The target was L-fucose mutarotase from the Terrabacteria group.

Target sequence: MLYGPMTHPQFLRALAAAGHGSKILLADANYPHTTGVNPRCELISLNLAPGLLDVSQVLDVLKRTIPIERAEIMTPAPDADPVEIPIHDEFRAALPGVEFGEISRWDFYDAAREENVGIIVATGEQRLYGNLLLTVGVRQPGE

Starting minibinder sequence: SEDEKEREEILAEFREVAKEFFAFMKELAAEGNDEKNAEIFMAFLSFTTELKEALEELDFEEARQLVEDFKARLEEEKQ

Predicted structure:
């Protein structure tokens, strides 16, 4: 019998294997979850219904579970019409002290396929450009 | 259809349970109980994955049971 209540064994296994510098993609509902990552990336499917779960919900708990040193957000392609992206303000507010980078949409797909992206979490996030690429930081002794 | 109605009813219940769950998660975070926070979060993710599978298989009896079981778990954890 396992100690403690039932858990999400795939996600726990993937998180335990993640090390400093590995990346986790929290993907919105529009992201191509199976083809927009490298073949070794673990897919965690939490996209149950529109808007549920959303990226901010997953982020709120994930940030208390692992150290995060960098976050990268998807911005529109350079030739796209301007659009408000309120979810990016929400991400920045949720991650005080974390370095943020911006990657334009097409380059973001390339970044998400890099071999150090080990986990993709598929969400029901409906807000535009809601993809968040997180870099796992260093755990300090005795944290 | 009947299946769509069943699915929507169950999803409505899930939305209410999820709302209650995330409110509880904020309480745990405020108390600094990171171990219980992580434990219950993983249980919720497992529940969500199992519910998704049950709904895809049109197993509405199992889907309802999953929702009721997690709701009961959540109430117990709040005690």
């Amino acid at each position: 019998m396992l100690y403690g209540p039932m858990t999400h064994p795939q996600f726990l296994r993937a998180l335990a294997a993640a090390g400093h510098g590995s990346k986790i993609l929290l993907a919105d509902a529009n992201y191509p979850h199976t083809t927009g990552v490298n073949p070794r990336c673990e897919l965690i499917s939490l996209n149950l219904a529109p808007g549920l779960l959303d990226v901010s919900q997953v982020l709120d708990v994930l940030k208390r579970t692992i150290p995060i040193e960098r976050a990268e957000i998807m911005t529109p392609a350079p030739d796209a019409d301007p659009v408000e992206i309120p979810i990016h303000d929400e991400f920045r507010a949720a991650l005080p002290g974390v370095e943020f980078g911006e990657i334009s949409r097409w380059d973001f797909y390339d970044a998400a396929r890099e071999e150090n992206v080990g986990i993709i979490v598929a969400t029901g996030e409906q807000r535009l450009y809601g993809n968040l690429l997180l870099t796992v930081g260093v755990r300090q002794p005795g944290e | 259809s009947e299946d769509e109605k069943e699915r929507e009813e169950i999803l409505a219940e899930f939305r209410e349970v999820a709302k209650e769950f995330f409110a509880f998660m904020k309480e745990l975070a405020a108390e600094g109980n990171d171990e219980k926070n992580a434990e219950i979060f993983m249980a919720f993710l497992s529940f969500t994955t199992e519910l998704k599978e049950a709904l895809e298989e049109l197993d509405f009896e199992e889907a309802r049971q999953l929702v009721e079981d997690f709701k009961a778990r959540l109430e117990e954890e709040k005690q």

Every structure and outcome here was computed by a predictive model, and none was measured in an experiment.

The first variant combined F14L and R15D in the binder's first helix and was predicted to bind worse than the starting design. Binder Phe14 had rested against the target's loop residues Leu48 and Leu52, and Arg15 against Leu52. The variant could not be placed with confidence, though shorter side chains may have covered these leucines less well. The starting sequence remained the working design.

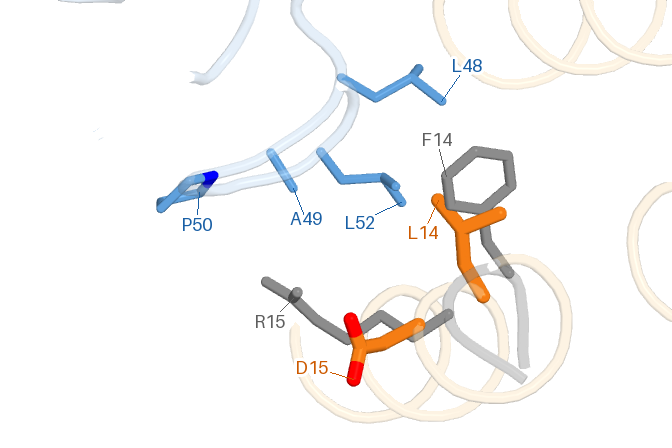
F14L and R15D near target Leu48, Ala49, Pro50 and Leu52, with old side chains gray, new ones orange and target residues blue. Each close-up shows one of several predicted models, with close polar atoms joined by dashes; some don't hold up in repeat predictions, and the text doesn't count them.

F21Y in the first helix, together with S46D in the second, was predicted to bind better. Phe21 had made no steady contact, whereas Tyr21 reached target Val61. Asp46 kept the serine's hydrogen bond to the backbone of target Thr7 and added another to that threonine. The binder also shifted, and its Arg7 gained a hydrogen bond to the backbone of target Leu48. Either mutation could have been responsible, and both entered the working design.

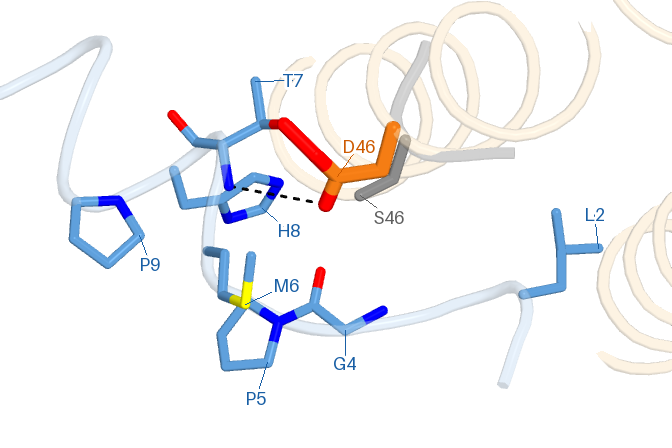
S46D beside target Met6, Thr7 and His8.

With L11M in the first helix and F70I in the third, predicted binding was worse. Met11 touched target Leu48 as leucine had, and position 70 had no steady target contact in either form. The pose moved, however, separating binder Phe14, Arg15 and Tyr21 from target Leu53, Leu52 and Val61, respectively. The effect may therefore have been indirect. Neither mutation was kept.

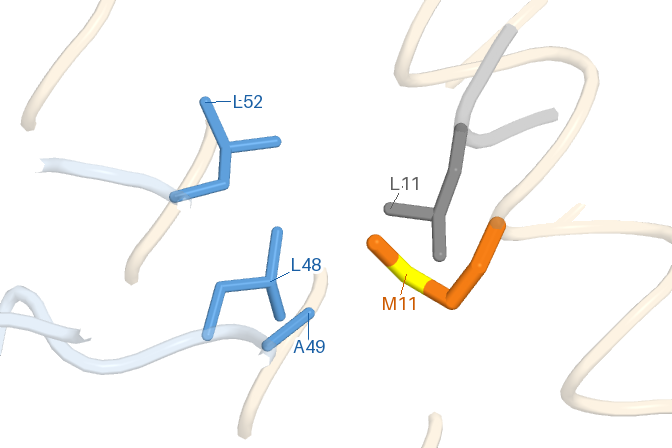
L11M near target Leu48, Ala49 and Leu52.

R73M, in the third helix, was also predicted to bind worse and was dropped. Arg73 had lain against target Tyr3, while the methionine met target Met6 instead. Binder Leu11 lost its packing with target Leu48, but new contacts formed with target His8, so the contacts gave no clear explanation.

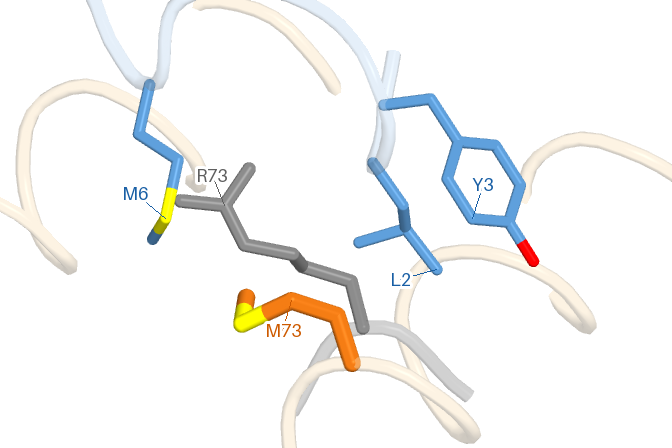
R73M with target Leu2, Tyr3 and Met6.

The variant carrying T48V in the second helix was predicted to bind better and became the working design. Both side chains sat against target Leu46 and Leu48. Valine has nearly the shape of threonine, with a methyl in place of the hydroxyl, so the likely benefit was removing a polar group from a hydrophobic contact.

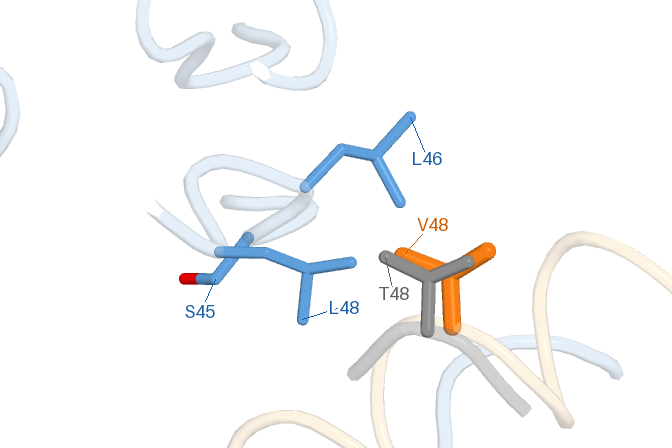
T48V beside target Ser45, Leu46 and Leu48.

Pairing L11P in the first helix with K52R in the second made predicted binding far worse. Leu11 had only grazed the target, while Lys52 had lain along target Ser45, Asn47 and Leu48 and hydrogen-bonded to the Asn47 backbone. No reliable pose emerged. Proline may have disrupted the helix, or arginine may have fitted the lysine's site poorly. Both were discarded.

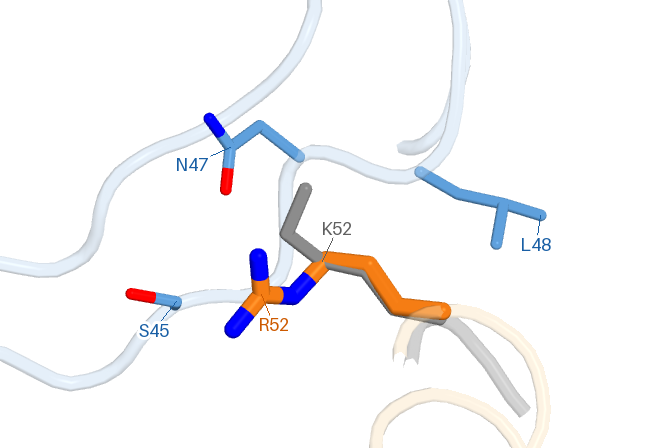
K52R near target Ser45, Asn47 and Leu48.

K26R in the first helix and M42F in the second gave a variant predicted to bind better. Lys26 had scarcely reached target Asp60 and Arg64. Arg26 formed a salt bridge with Asp60 and leaned on Arg64, despite their shared positive charge. Phe42 kept the methionine's contacts with target His8 and Phe11 and added Leu12. Charge pairing and fuller hydrophobic packing were both plausible contributors, and both mutations were carried forward.

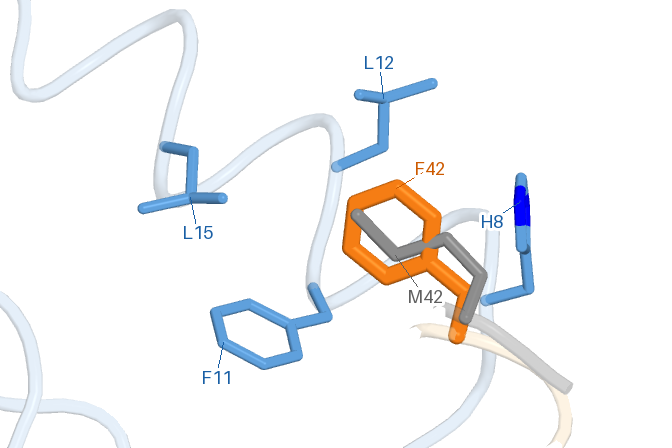
M42F among target His8, Phe11, Leu12 and Leu15.

The neighboring first-helix mutations Y21V and F22I were predicted to bind far worse and were not retained. Val21 lost the tyrosine's contact with target Val61. Phe22 had touched both Gln57 and Val61 on the target, but Ile22 reached only Gln57. The smaller, branched side chains were probably too short to replace the rings over Val61.

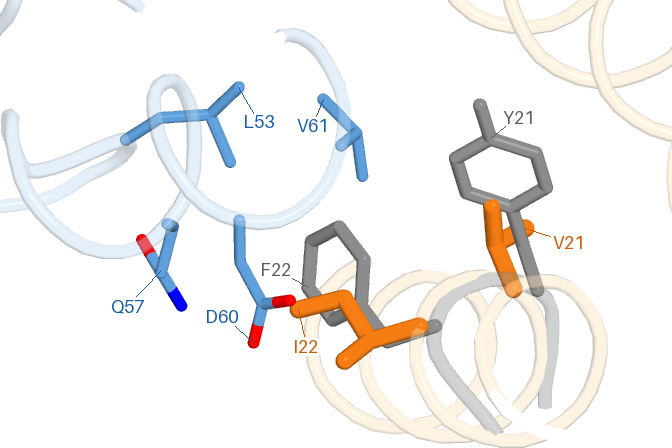
Y21V and F22I facing target Leu53, Gln57, Asp60 and Val61.

Predicted binding was also far worse with L45W and D46V in the second helix. Leu45 had packed against target Phe11 and Leu46. Tryptophan kept Phe11 but exchanged Leu46 for Ile44 and Val121, while binder Val46 lost the aspartate's contact with target Thr7. A salt bridge and a hydrogen bond disappeared elsewhere. Excess bulk or the loss of the polar aspartate could have been responsible, and the working design stayed unchanged.

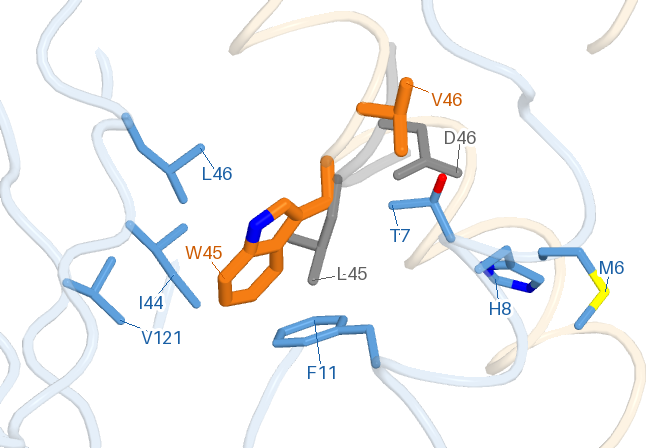
L45W and D46V near target Thr7, Phe11, Ile44, Leu46 and Val121.

A variant with M25L in the first helix and V48L in the second was predicted to bind worse and was set aside. Leu25 lost the methionine's contact with target Val61. The leucine at binder position 48 kept the valine's partners and added target Leu53, but the pose shifted, and binder Tyr21 and Phe22 also left Val61. One local gain apparently did not offset these losses.

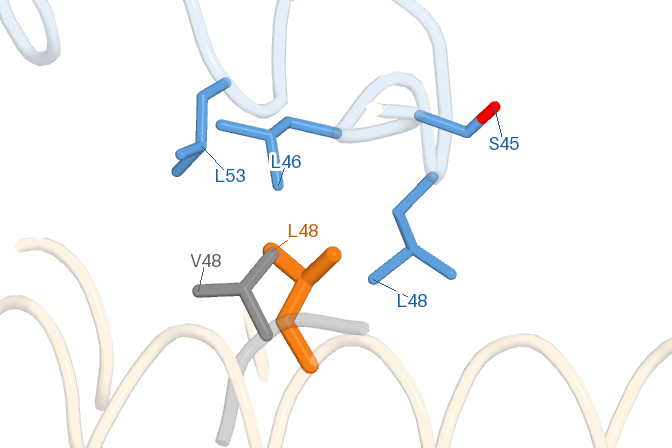
V48L with target Ser45, Leu46, Leu48 and Leu53.

Y21F and R26K, which restored two starting residues in the first helix, were predicted to bind far worse. Phe21 no longer held target Val61, and Lys26 only brushed target Asp60, without the salt bridge. This suggested that Tyr21, Arg26 or both had contributed to the earlier gains, and both stayed in place.

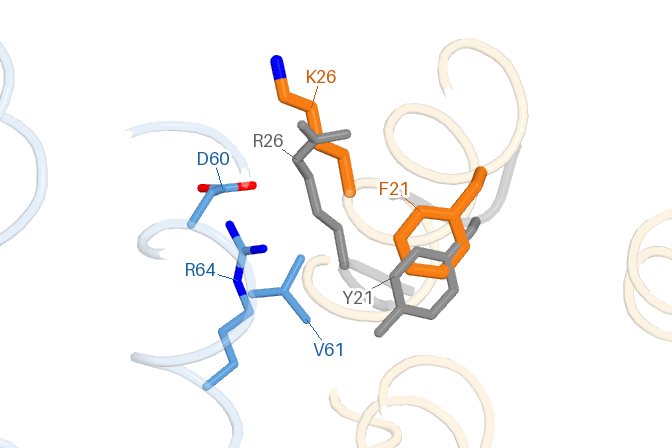
Y21F and R26K opposite target Asp60, Val61 and Arg64.

On its own, R26W made predicted binding far worse. Tryptophan hardly touched target Asp60 or Arg64 and had no charge to sustain the salt bridge with Asp60. Polar contacts elsewhere were lost too. Since lysine had also failed to form that bridge, the site seemed to suit arginine's reach as well as its charge. Arg26 was kept.

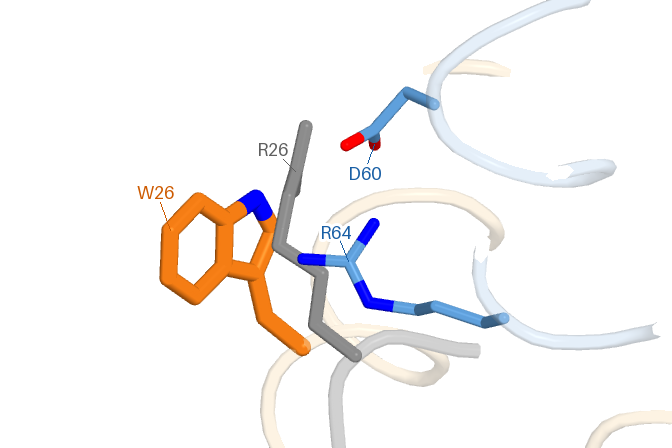
R26W beside target Asp60 and Arg64.

The second-helix pair L45V and E53D was predicted to bind worse and was rejected. Val45 touched target His8 in place of Phe11 and Leu46, while binder position 53 had no steady contact before or after. Valine may have been too short for the leucine's site, although its effect was not isolated.

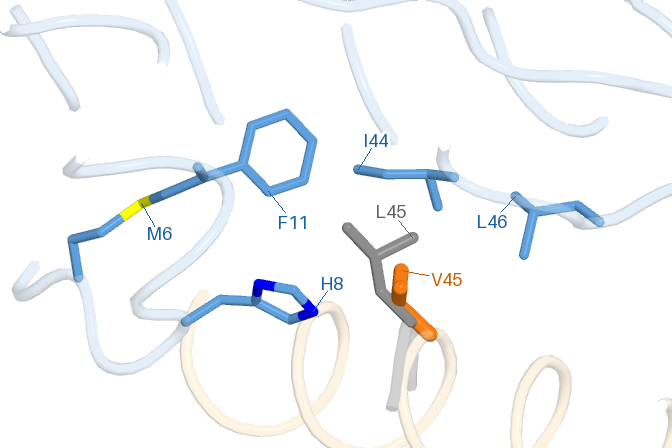
L45V near target His8, Phe11 and Leu46.

With F41Y and L45M, also in the second helix, the binder was predicted to bind far worse. Phe41 had nestled among target Phe11, Val61, Leu62 and Thr65, with binder Leu45 against target Phe11 and Leu46. The variant's placement was uncertain, so a buried hydroxyl or a more flexible methionine were only possible explanations. Neither mutation was adopted.

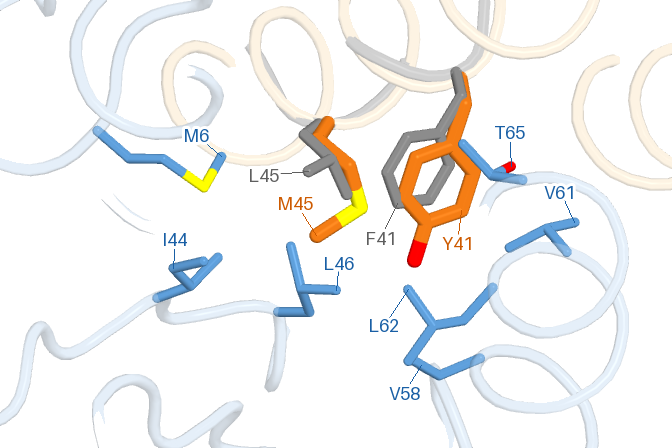
F41Y and L45M, laid onto the earlier design's pose, near target Leu46, Val61, Leu62 and Thr65.

E50I, a single second-helix mutation, was predicted to bind far worse and was dropped. Neither side chain contacted the target steadily. Nevertheless, the binder moved, losing the packing of its Phe14 with target Leu53 and its Tyr21 with target Val61. The contacts did not reveal why this position affected the pose.

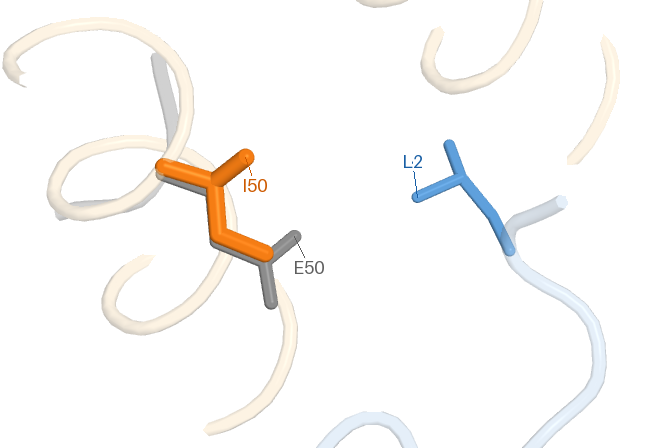
E50I shown with target Leu2.

Combining A29R in the first helix with V48R in the second gave far worse predicted binding. Ala29 had touched target Arg64, and Val48 had met target Leu46 and Leu48. No dependable pose was found. One new arginine would presumably have faced a like charge and the other a hydrophobic patch. The working design kept neither.

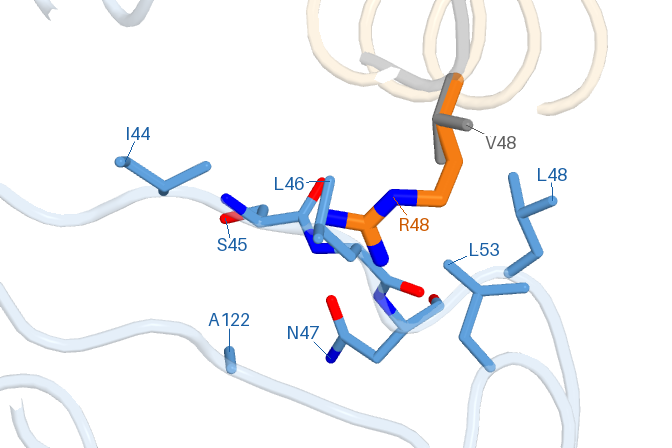
V48R, laid onto the earlier design's pose, near target Leu46, Leu48 and Leu53.

The variant with M25A and A29D in the first helix was predicted to bind better. Asp29 preserved the alanine's contact with target Arg64 and added a salt bridge to it. Ala25 gave up most of the methionine's contact with target Val61. Elsewhere, binder Phe42 gained target Thr65, while binder Asp34 and Asn37 lost polar contacts. The new charge pair was a plausible cause, though it was not tested alone. Both mutations joined the working design.

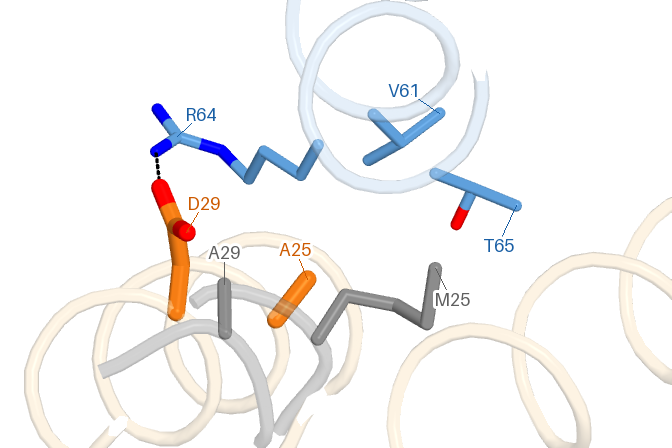
M25A and A29D facing target Val61, Arg64 and Thr65.

A25F was predicted to bind far worse. The ring packed against target Val61 and Arg64, which alanine had only skimmed, but binder Tyr21, Arg26 and Phe42 lost their packing with target Val61, Arg64 and Thr65, respectively. Phenylalanine seemed to crowd out more useful contacts, and Ala25 stayed.

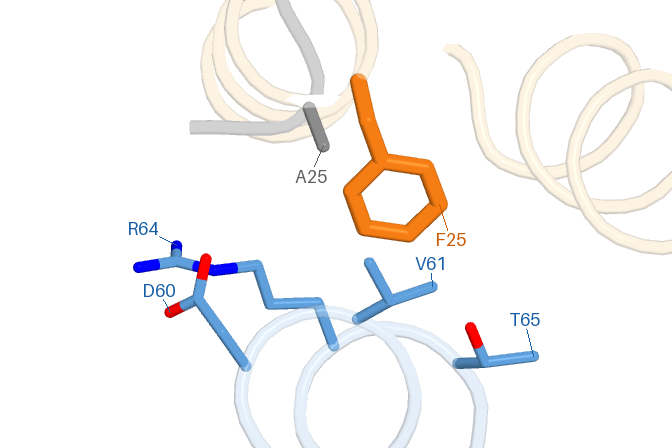
A25F beside target Asp60, Val61, Arg64 and Thr65.

Together, Y21F and D29E in the first helix made predicted binding far worse. Glu29 maintained the salt bridge with target Arg64, but Phe21 again lost target Val61, and binder Arg26 lost its hold on target Asp60 and Arg64. The missing hydroxyl may have mattered, or the longer glutamate may have displaced Arg26. Neither mutation was kept.

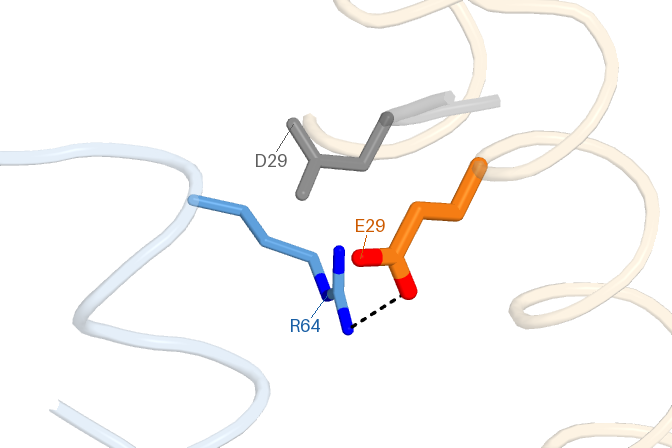
D29E with target Arg64.

The best design overall carried F21Y, M25A, K26R, A29D, M42F, S46D and T48V. It was predicted to bind far better than the starting design, with a confidently modelled interface.

Final sequence: SEDEKEREEILAEFREVAKEYFAFARELDAEGNDEKNAEIFFAFLDFVTELKEALEELDFEEARQLVEDFKARLEEEKQ

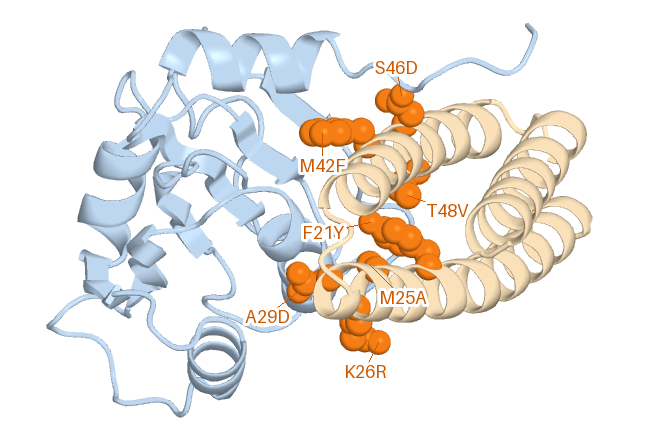
The whole final complex, with the target pale blue, the binder pale orange and side chains that differ from the start as orange spheres.

The predictions favored a binder with a hydrophobic face edged by well-placed polar groups. Binder Leu11, Phe14, Phe44, Val48 and Leu51 covered the target's loop leucines at positions 46, 48, 52 and 53, while binder Arg7 and Lys52 hydrogen-bonded to that loop's backbone. Aromatic side chains at binder positions 21, 22 and 41 surrounded target Val61, and binder Phe42 and Leu45 met target Phe11. Binder Arg26 and Asp29 supplied opposite charges to target Asp60 and Arg64.

The clearest preferences at the interface, each isolated by a single mutation, were valine over threonine at binder position 48, arginine over tryptophan at 26, and alanine over phenylalanine at 25. Paired mutations pointed less firmly to tyrosine at 21, aspartate at 29 and 46, phenylalanine at 42, and leucine at 45. They also argued against shrinking the aromatic residues, putting proline in a helix, or adding polar groups to the hydrophobic face. The predictions further favored leaving binder Glu50 and Arg73 alone, even though they lay outside the main interface.